# Side-chain requirements of a minibinder for a Hydrotalea NUDIX domain-containing protein

The target is a NUDIX domain-containing protein from Hydrotalea, or possibly one domain of it, with the sequence: MKPTVYAAGGIVWNENDELLMLLRYGKWDLPKGHLLMNESYEQCALREVKEETGLKTLEITGSAGITHYEYFDNTLHQEAIKEIYWFEMKTITHLDVMPELKEQIEWIHWIQKDEIEKYLYNSYDNVRNILGKYVTKI

The starting design is a 92-residue minibinder with the sequence: MTVNERTAGDHSLRVISSLVGDESEFEIYFSDRGSLILAGRLRLESQSEVPDFIRLLRELVAFLIDDPRSLANLNRLIDALEEIMNAYFRAN

A model of the two together, with the target as the first chain:
């Protein structure tokens, strides 16, 4: 039976309707991280986004859904399921984001809403799943 | 710690260079008309690592930017970034 590791993350929009994404391990990803003892999923999402991006102001505007994926957890030394609670967020700062050096975050980029699909070609399945609703289809 | 800023058309570059132990750390910001479009941070041990980093950065910017004028501006800023990084290694 594979253990579940709980996490939360953010779909972050700035004042220009641009989406924050991270280039991490050669793939476009969203900021996220593990749930800590005694915090809510909302608290976890806000903390992890601020830690990974350096954003100073951040506000949750709603729930965005849940994704799952299987991975090898180096701390547990076994296969696990990561369950990620996603939240819509907004920021009014368009200044000084900076990737956290740990976790191999290489770059932060603000992506125009109509260009999101382009980045999903090189992203994880869970990111494609949670961002699919913003991709316009004919 | 050294701060360098450059402009090309409506685009700008800010680079913060510092030493962390045996490594040089670069915080790199690209903006379009004052709005941040790309931010990165890396640590390099030697100047010999700069060419590969610059090549990959040009590939990234070419992926990000469709507008030829913006791409030309950003490539000029990448040229300046390479000069800034190389000068920092020569000075340290």
């Amino acid at each position: 039976m594979k253990p579940t590791v709980y996490a939360a993350g953010g779909i972050v929009w700035n004042e220009n309707d641009e989406l924050l994404m991270l280039l991490r391990y050669g793939k476009w990803d969203l900021p996220k991280g593990h749930l800590l003892m005694n915090e809510s999923y909302e608290q976890c999402a806000l903390r992890e986004v601020k830690e990974e991006t350096g954003l100073k102001t951040l506000e949750i505007t709603g729930s965005a859904g849940i994704t799952h994926y299987e991975y090898f957890d180096n701390t547990l030394h076994q296969e696990a399921i990561k369950e990620i609670y996603w939240f819509e967020m907004k920021t009014i700062t368009h200044l000084d984001v900076m990737p956290e050096l740990k976790e191999q975050i290489e770059w932060i980029h603000w992506i125009q809403k109509d260009e999101i699909e382009k980045y999903l070609y090189n992203s994880y399945d869970n990111v494609r799943n949670i961002l699919g609703k913003y991709v316009t289809k004919i | 710690m050294t701060v360098n800023e450059r402009t090309a058309g409506d685009h700008s570059l800010r680079v913060i260079s510092s030493l962390v132990g045996d490594e040089s750390e670069f915080e790199i910001y690209f903006s379009d008309r004052g709005s941040l479009i790309l931010a990165g941070r890396l640590r390099l041990e030697s100047q010999s690592e700069v060419p590969d980093f610059i090549r990959l950065l040009r590939e990234l910017v070419a992926f990000l930017i469709d507008d030829p004028r913006s791409l030309a501006n950003l490539n000029r800023l990448i040229d300046a970034l390479e000069e800034i990084m190389n000068a920092y290694f020569r000075a340290n």

The site centres on the target strand that carries Trp107, Ile108 and His109. Binder strand 4 pairs with it through backbone hydrogen bonds and, together with strand 3, meets the neighbouring target segment from Leu95 to Leu101. Binder helix 1 covers target Trp107 and extends over Leu23, Trp28, Lys118 and Tyr119.

All structures and binding effects here are model predictions, and experiments might show otherwise. Each candidate carries one or more replacements in the running best, initially the starting design, and is ranked against it.

## Strand 4 and its flanking contacts

S35K replaces a strand 4 serine that only grazes target Asn16. The candidate is predicted to bind about as strongly as the running best, which is retained. The lysine forms a salt bridge with target Glu18, but the attraction may do little more than repay the cost of drawing both charges out of water.

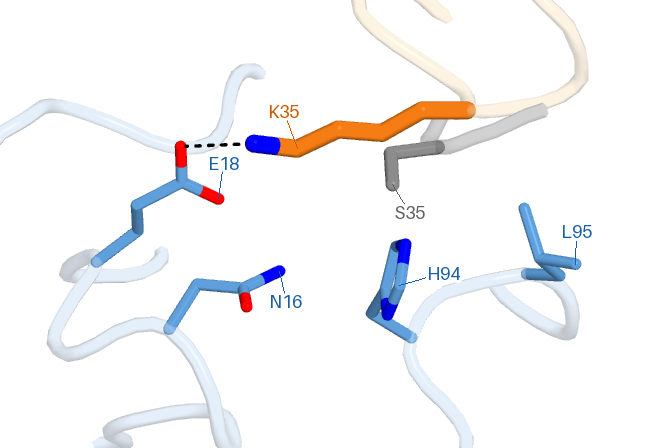
S35K is shown with the old side chain in gray, the new one in orange, and target Asn16, Glu18, His94 and Leu95 in blue. Dashes in these pictures mark polar contacts in a single prediction; the text follows the consensus of the predictions, so the two can differ.

E27A/R41Y/L64H alters binder Glu27, which rests on target Met98; Arg41, which lies across target Met98 and Leu101; and Leu64, which meets target Trp28, His109 and Tyr119. This candidate is predicted to be a far looser binder than the running best. It cannot be placed reliably on the target, so no contacts explain the loss, and no single replacement can be blamed.

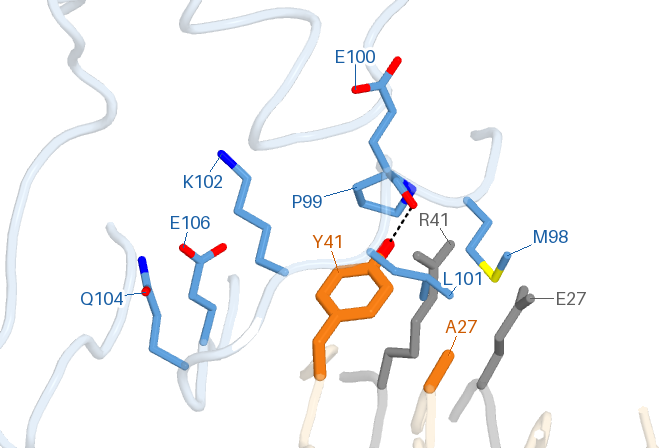
R41Y and E27A are shown beside target Met98, Pro99, Leu101 and neighbouring residues.

L42V shortens a strand 4 leucine that has only marginal contact with target Leu101. With this replacement, the target is expected to find the binder a tighter partner, and the candidate becomes the running best. The valine settles against target Ile105, while binder Arg43 gains backbone hydrogen bonding to target Gln104. Branched valine generally suits a strand and may help this end align with the target.

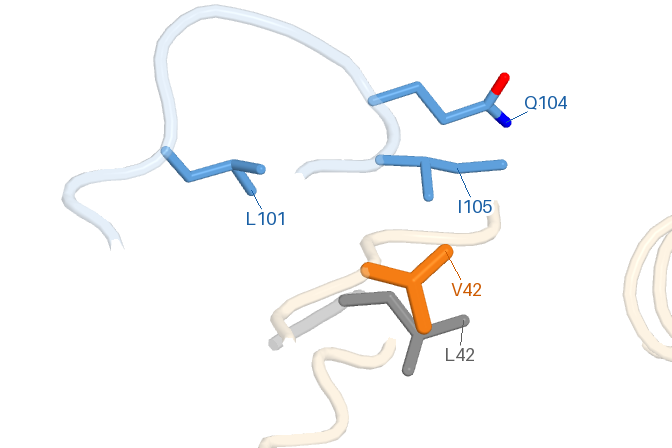
L42V is shown with target Leu101, Gln104 and Ile105.

S31L/S35K/V42L replaces two binder serines, in strands 3 and 4, that now have no lasting target contact, and returns Val42, which touches target Ile105, to leucine. Predicted engagement with the target intensifies, and all three replacements are carried forward.

Binder Leu31 brushes target Leu95, Lys35 pairs with target Glu18 and leans on His94, and Leu42 keeps the contact with target Ile105. Binder Leu36 gains a backbone hydrogen bond to target His94, whereas Arg41 and Arg43 lose bonds to the target backbone. The grip seems to shift toward the start of strand 4. Since S35K alone was neutral and valine was earlier preferred at position 42, the gain may come from Leu31 or from the combination.

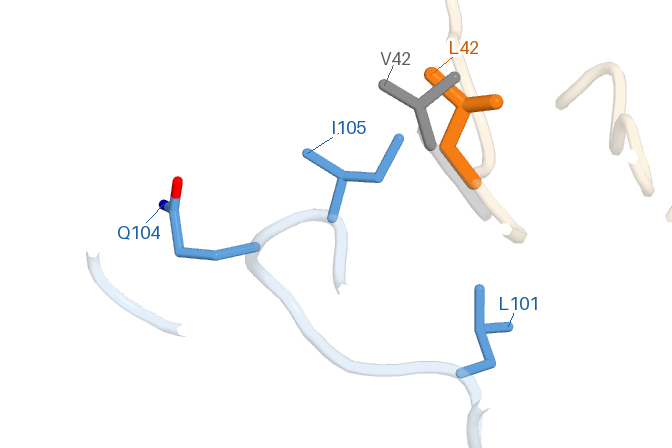
V42L is shown with target Leu101, Gln104 and Ile105.

L36V/L38M/A39H changes the middle of strand 4, where binder Leu36 bonds to target His94, Leu38 lies against target Trp107, and Ala39 touches target Val97 while pairing with the Ile108 backbone. The candidate is computed to bind far less strongly than the running best, and no dependable bound arrangement emerges. Histidine might crowd the paired strands, although its effect cannot be separated from those of the other replacements.

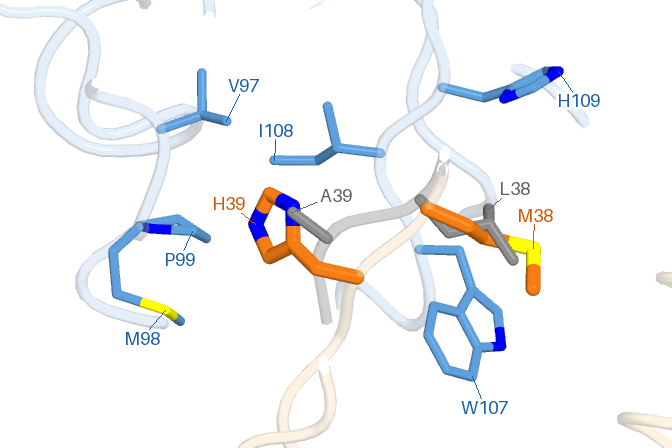
A39H and L38M are shown with target Val97 to Pro99 and Trp107 to His109.

## The helices and strand 3

Y88F removes the hydroxyl from a helix 2 tyrosine that makes no persistent target contact. Modelled binding is practically indistinguishable from that of the running best, and the replacement is not kept. The phenylalanine also stays clear of the target, which probably explains the result.

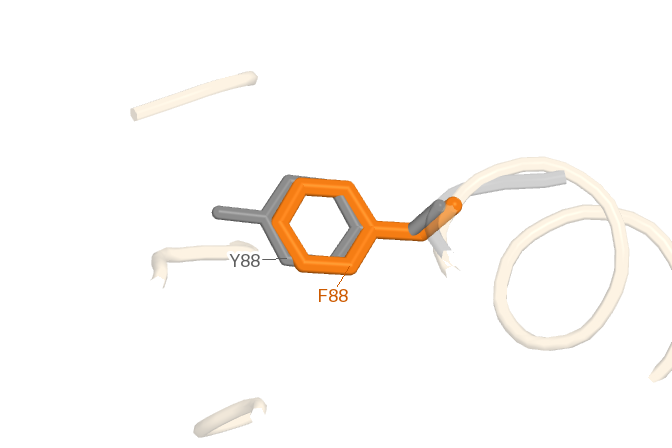
Y88F is shown with no target residue near enough to be drawn.

Y29P/D52P/L64A replaces binder Tyr29, which touches target Met98 from strand 3, and two helix 1 residues: Asp52, which lacks a stable target contact, and Leu64, which meets target Trp28, His109 and Tyr119. The target is predicted to find this an essentially unchanged partner, so the running best stands.

Binder Pro29 still touches target Met98, Pro52 remains unengaged, and Ala64 reaches only target His109. Elsewhere, binder Phe30 gains contact with target Trp107 as Phe63 loses target Trp28. Such exchanges may cancel out, and a large side chain at position 64 appears dispensable in this combination.

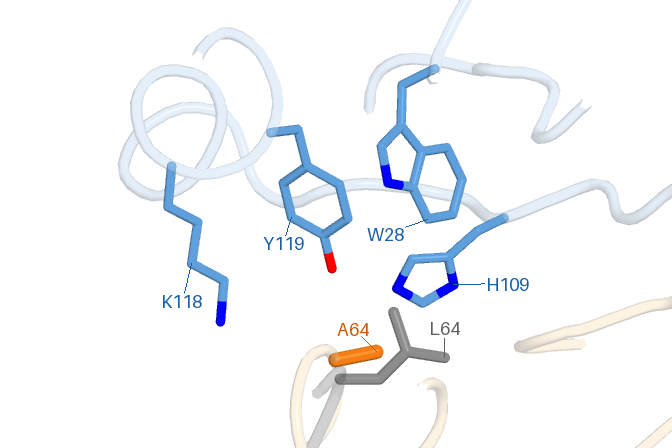
L64A is shown with target Trp28, His109, Lys118 and Tyr119.

## Around the target's Met98 loop

A39F puts an aromatic ring in place of the binder methyl group that touches target Val97, beside the backbone bond to Ile108. Predicted engagement fades sharply relative to the running best. The phenylalanine keeps that bond and contacts target Pro99 and Ile108, but binder Glu27, Ile28 and Leu36 lose their respective interactions with target Met98, Trp107 and His94. The ring probably acts as a wedge in a space suited to something much smaller.

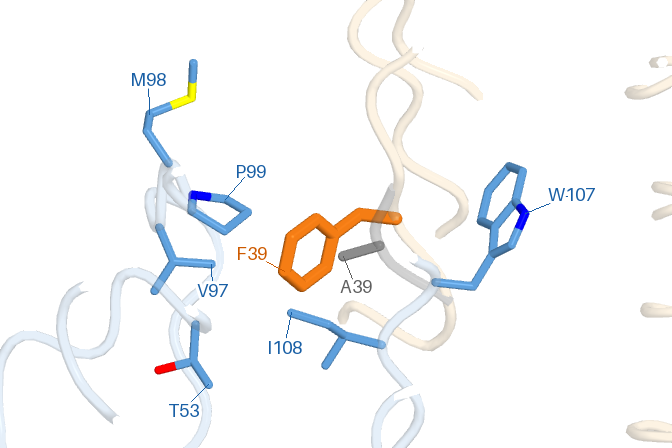
A39F is shown with target Val97, Met98, Pro99, Trp107 and Ile108.

R41F replaces the strand 4 arginine that stretches over target Met98 and Leu101. The candidate is predicted to bind much less strongly than the running best. The ring contacts target Leu101, Lys102 and Glu103 but no longer Met98, and its backbone bonds to target Glu106. Binder Ala39 and Phe53 meanwhile part from target Val97 and Ile105. A rigid ring may be unable to follow the loop as a flexible chain does, unseating its neighbours.

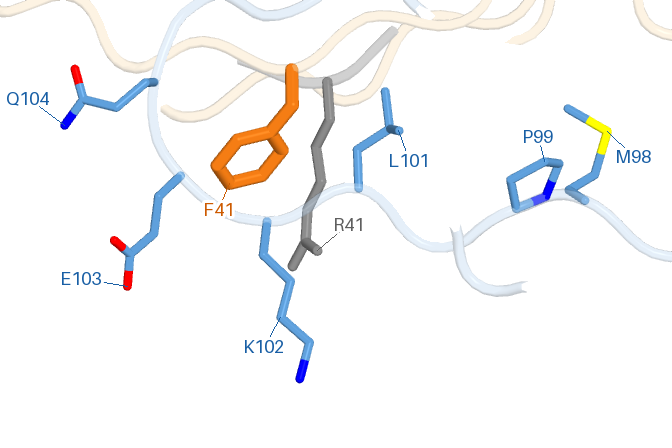
R41F is shown with target Met98, Pro99 and Leu101 to Gln104.

E27Y/Y29I/L60Y changes binder Glu27 and Tyr29, both against target Met98, and Leu60, which sits among target Leu23, Trp28 and Trp107. The prediction is for a looser complex than the running best forms. Binder Tyr27 keeps target Met98 and adds a hydrogen bond to the Val97 backbone, but Ile29 disengages and Tyr60 loses target Trp28. Either loss could outweigh the added bond.

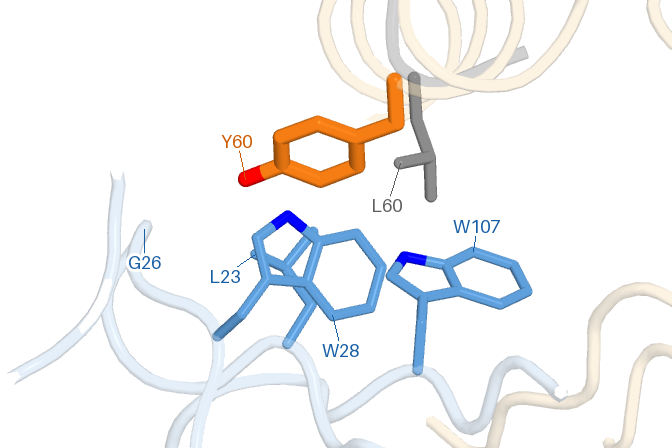
L60Y is shown with target Leu23, Gly26, Trp28 and Trp107.

## The edge near target Glu18 and Leu95

K35E reverses the charge of the binder lysine that pairs with target Glu18 and lies against His94. The target is expected to find this candidate a looser partner than the running best. The glutamate only skims target Asn16 and Leu95, and the bond from binder Leu36 to target His94 disappears. Binder Arg41 and Arg43 recover their bonds to the target backbone, evidently without compensating. As lysine alone offered no clear advantage over serine, repulsion from target Glu18 may matter more than the missing salt bridge.

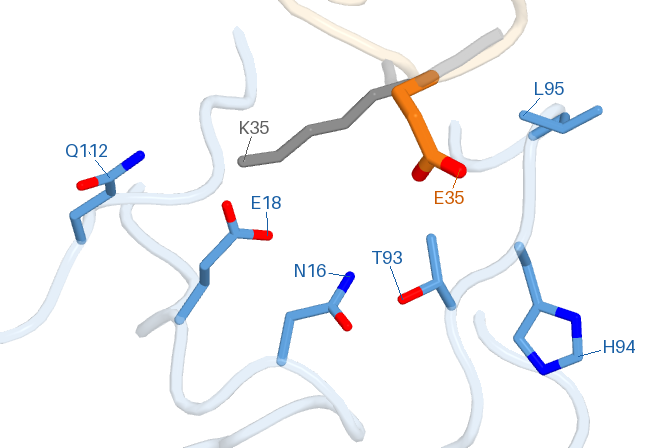
K35E is shown with target Asn16, Glu18, His94 and Leu95.

Y29K exchanges the strand 3 tyrosine resting on target Met98 for lysine. Modelled engagement with the target strengthens, and this candidate becomes the running best. The lysine preserves the Met98 contact and donates a hydrogen bond to the backbone of target Leu95. It plausibly suits the position because its hydrocarbon stem can lie along the methionine while its amino group reaches a carbonyl oxygen.

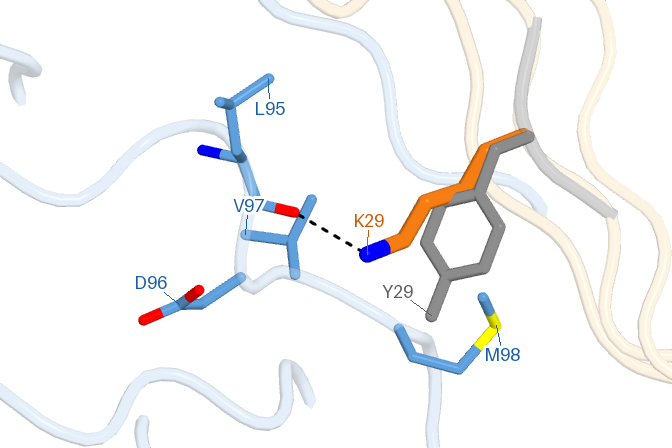
Y29K is shown with target Leu95, Asp96, Val97 and Met98.

## The paired strands and the tryptophan patch

K35Q/A39I/L60V alters binder Lys35, the partner of target Glu18; Ala39, next to target Val97 and Ile108; and Leu60, which spans target Leu23, Trp28 and Trp107. Computed binding is far weaker than that of the running best.

The glutamine trades the salt bridge for hydrogen bonds to target Asn16 and Glu18, and the valine reaches neither tryptophan. The isoleucine presses against target Val97, Met98, Pro99 and Ile108, while binder Lys29 loses its hold on target Leu95 and Met98. Crowding at position 39 and underfilling at position 60 are both plausible causes, but neither is isolated.

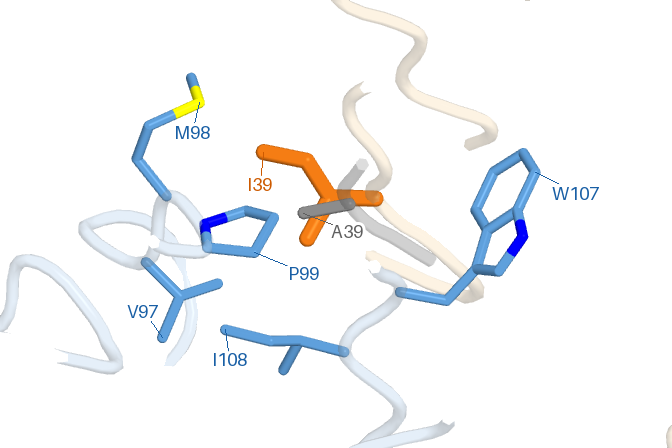
A39I is shown with target Val97, Met98, Pro99, Trp107 and Ile108.

A39L changes only the binder alanine beside target Val97. The candidate is predicted to be much looser than the running best. The leucine retains the backbone bond to target Ile108 and touches Val97, Met98 and Pro99, so lost contacts do not explain the result. As with phenylalanine, the likely cost is strain from fitting extra bulk against the loop, which suggests that broader contact need not mean a better fit.

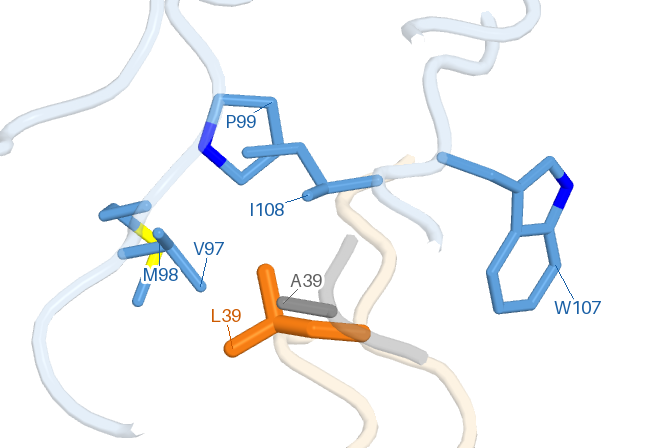
A39L is shown with target Val97 to Pro99, Trp107 and Ile108.

K35S/L38F/A39S replaces three strand 4 residues that contact target Glu18, Trp107 and Val97, respectively. The target is expected to find this a far looser partner than the running best. The salt bridge is gone, as is the bond from binder Leu36 to target His94. Binder Phe38 covers target Trp107 and His109, and Ser39 hydrogen-bonds to the target Val97 backbone. A larger ring or a partly buried hydroxyl could disturb the strand pairing, but the individual effects are unresolved.

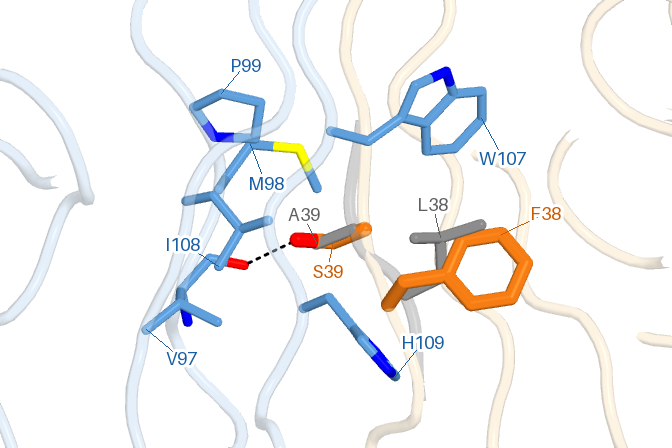
A39S and L38F are shown with target Val97 to Pro99 and Trp107 to His109.

R41Q removes the charge from the binder side chain lying over target Met98 and Leu101. Predicted engagement remains about steady, and the running best keeps its arginine. Glutamine maintains both contacts and adds a hydrogen bond to the backbone of target Pro99. Taken with the phenylalanine result, this suggests that a flexible, polar chain matters more here than a positive charge.

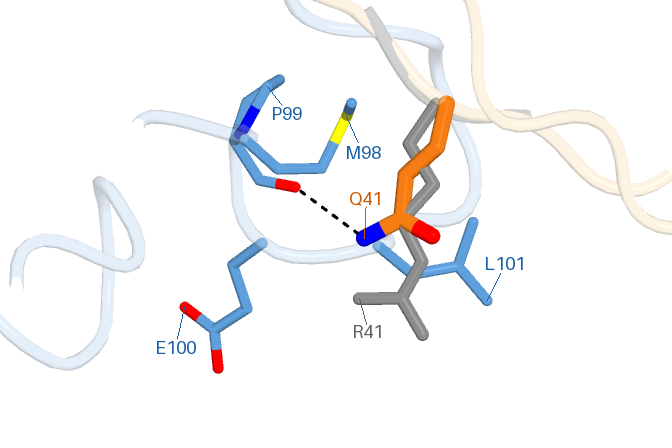
R41Q is shown with target Met98, Pro99, Glu100 and Leu101.

L60Y, now on its own, replaces the helix 1 leucine nestled among target Leu23, Trp28 and Trp107. The candidate is predicted to bind less strongly than the running best and is set aside. Tyrosine keeps target Leu23 and Trp107 but again loses Trp28. Its flat, longer side chain probably fits this hydrophobic patch less well, which could also account for some of the decline with E27Y/Y29I/L60Y.

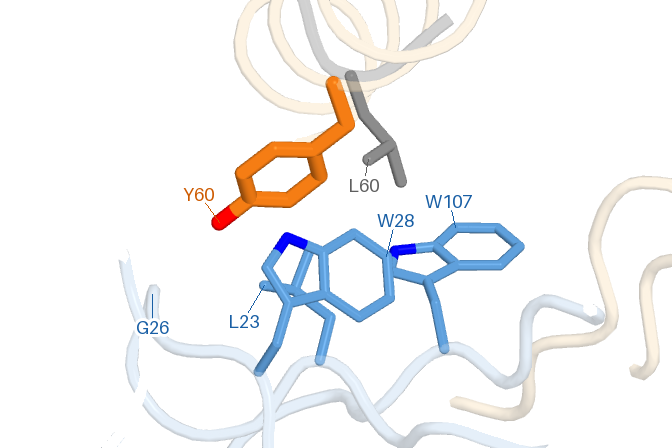
L60Y is shown beside target Leu23, Gly26, Trp28 and Trp107.

## The interface as a whole

The best design overall differs from the start by Y29K/S31L/S35K and has the sequence: MTVNERTAGDHSLRVISSLVGDESEFEIKFLDRGKLILAGRLRLESQSEVPDFIRLLRELVAFLIDDPRSLANLNRLIDALEEIMNAYFRAN

It ranks far above the starting design in predicted binding, and its interface is modelled with confidence.

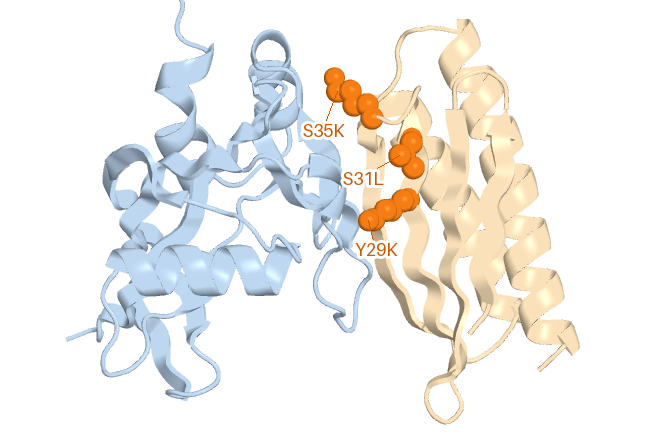
The final complex is shown with the target in pale blue, the binder in pale orange, and side chains that differ from the start as orange spheres.

The predictions favor a binder whose strand 4 pairs closely with target Ile108 and His109 through the backbones of positions 39 and 37, with a small alanine at 39. Around this pairing, the best design keeps hydrophobic Ile28, Leu38, Phe53 and Leu57 against target Trp107, and Phe63 and Leu64 against target Trp28 and Tyr119, although none of these was varied alone. Leucine is favored at binder position 60, where it reaches both tryptophans, while either leucine or valine at 42 can meet target Ile105.

At the edges, the predictions favor flexible, polar binder side chains: lysine at 29 to span target Met98 and the Leu95 backbone, lysine over glutamate at 35 near target Glu18, and arginine or glutamine at 41 along the target loop. They argue most strongly against bulk at position 39 and phenylalanine at 41, and also against tyrosine at 60 and a negative charge at 35.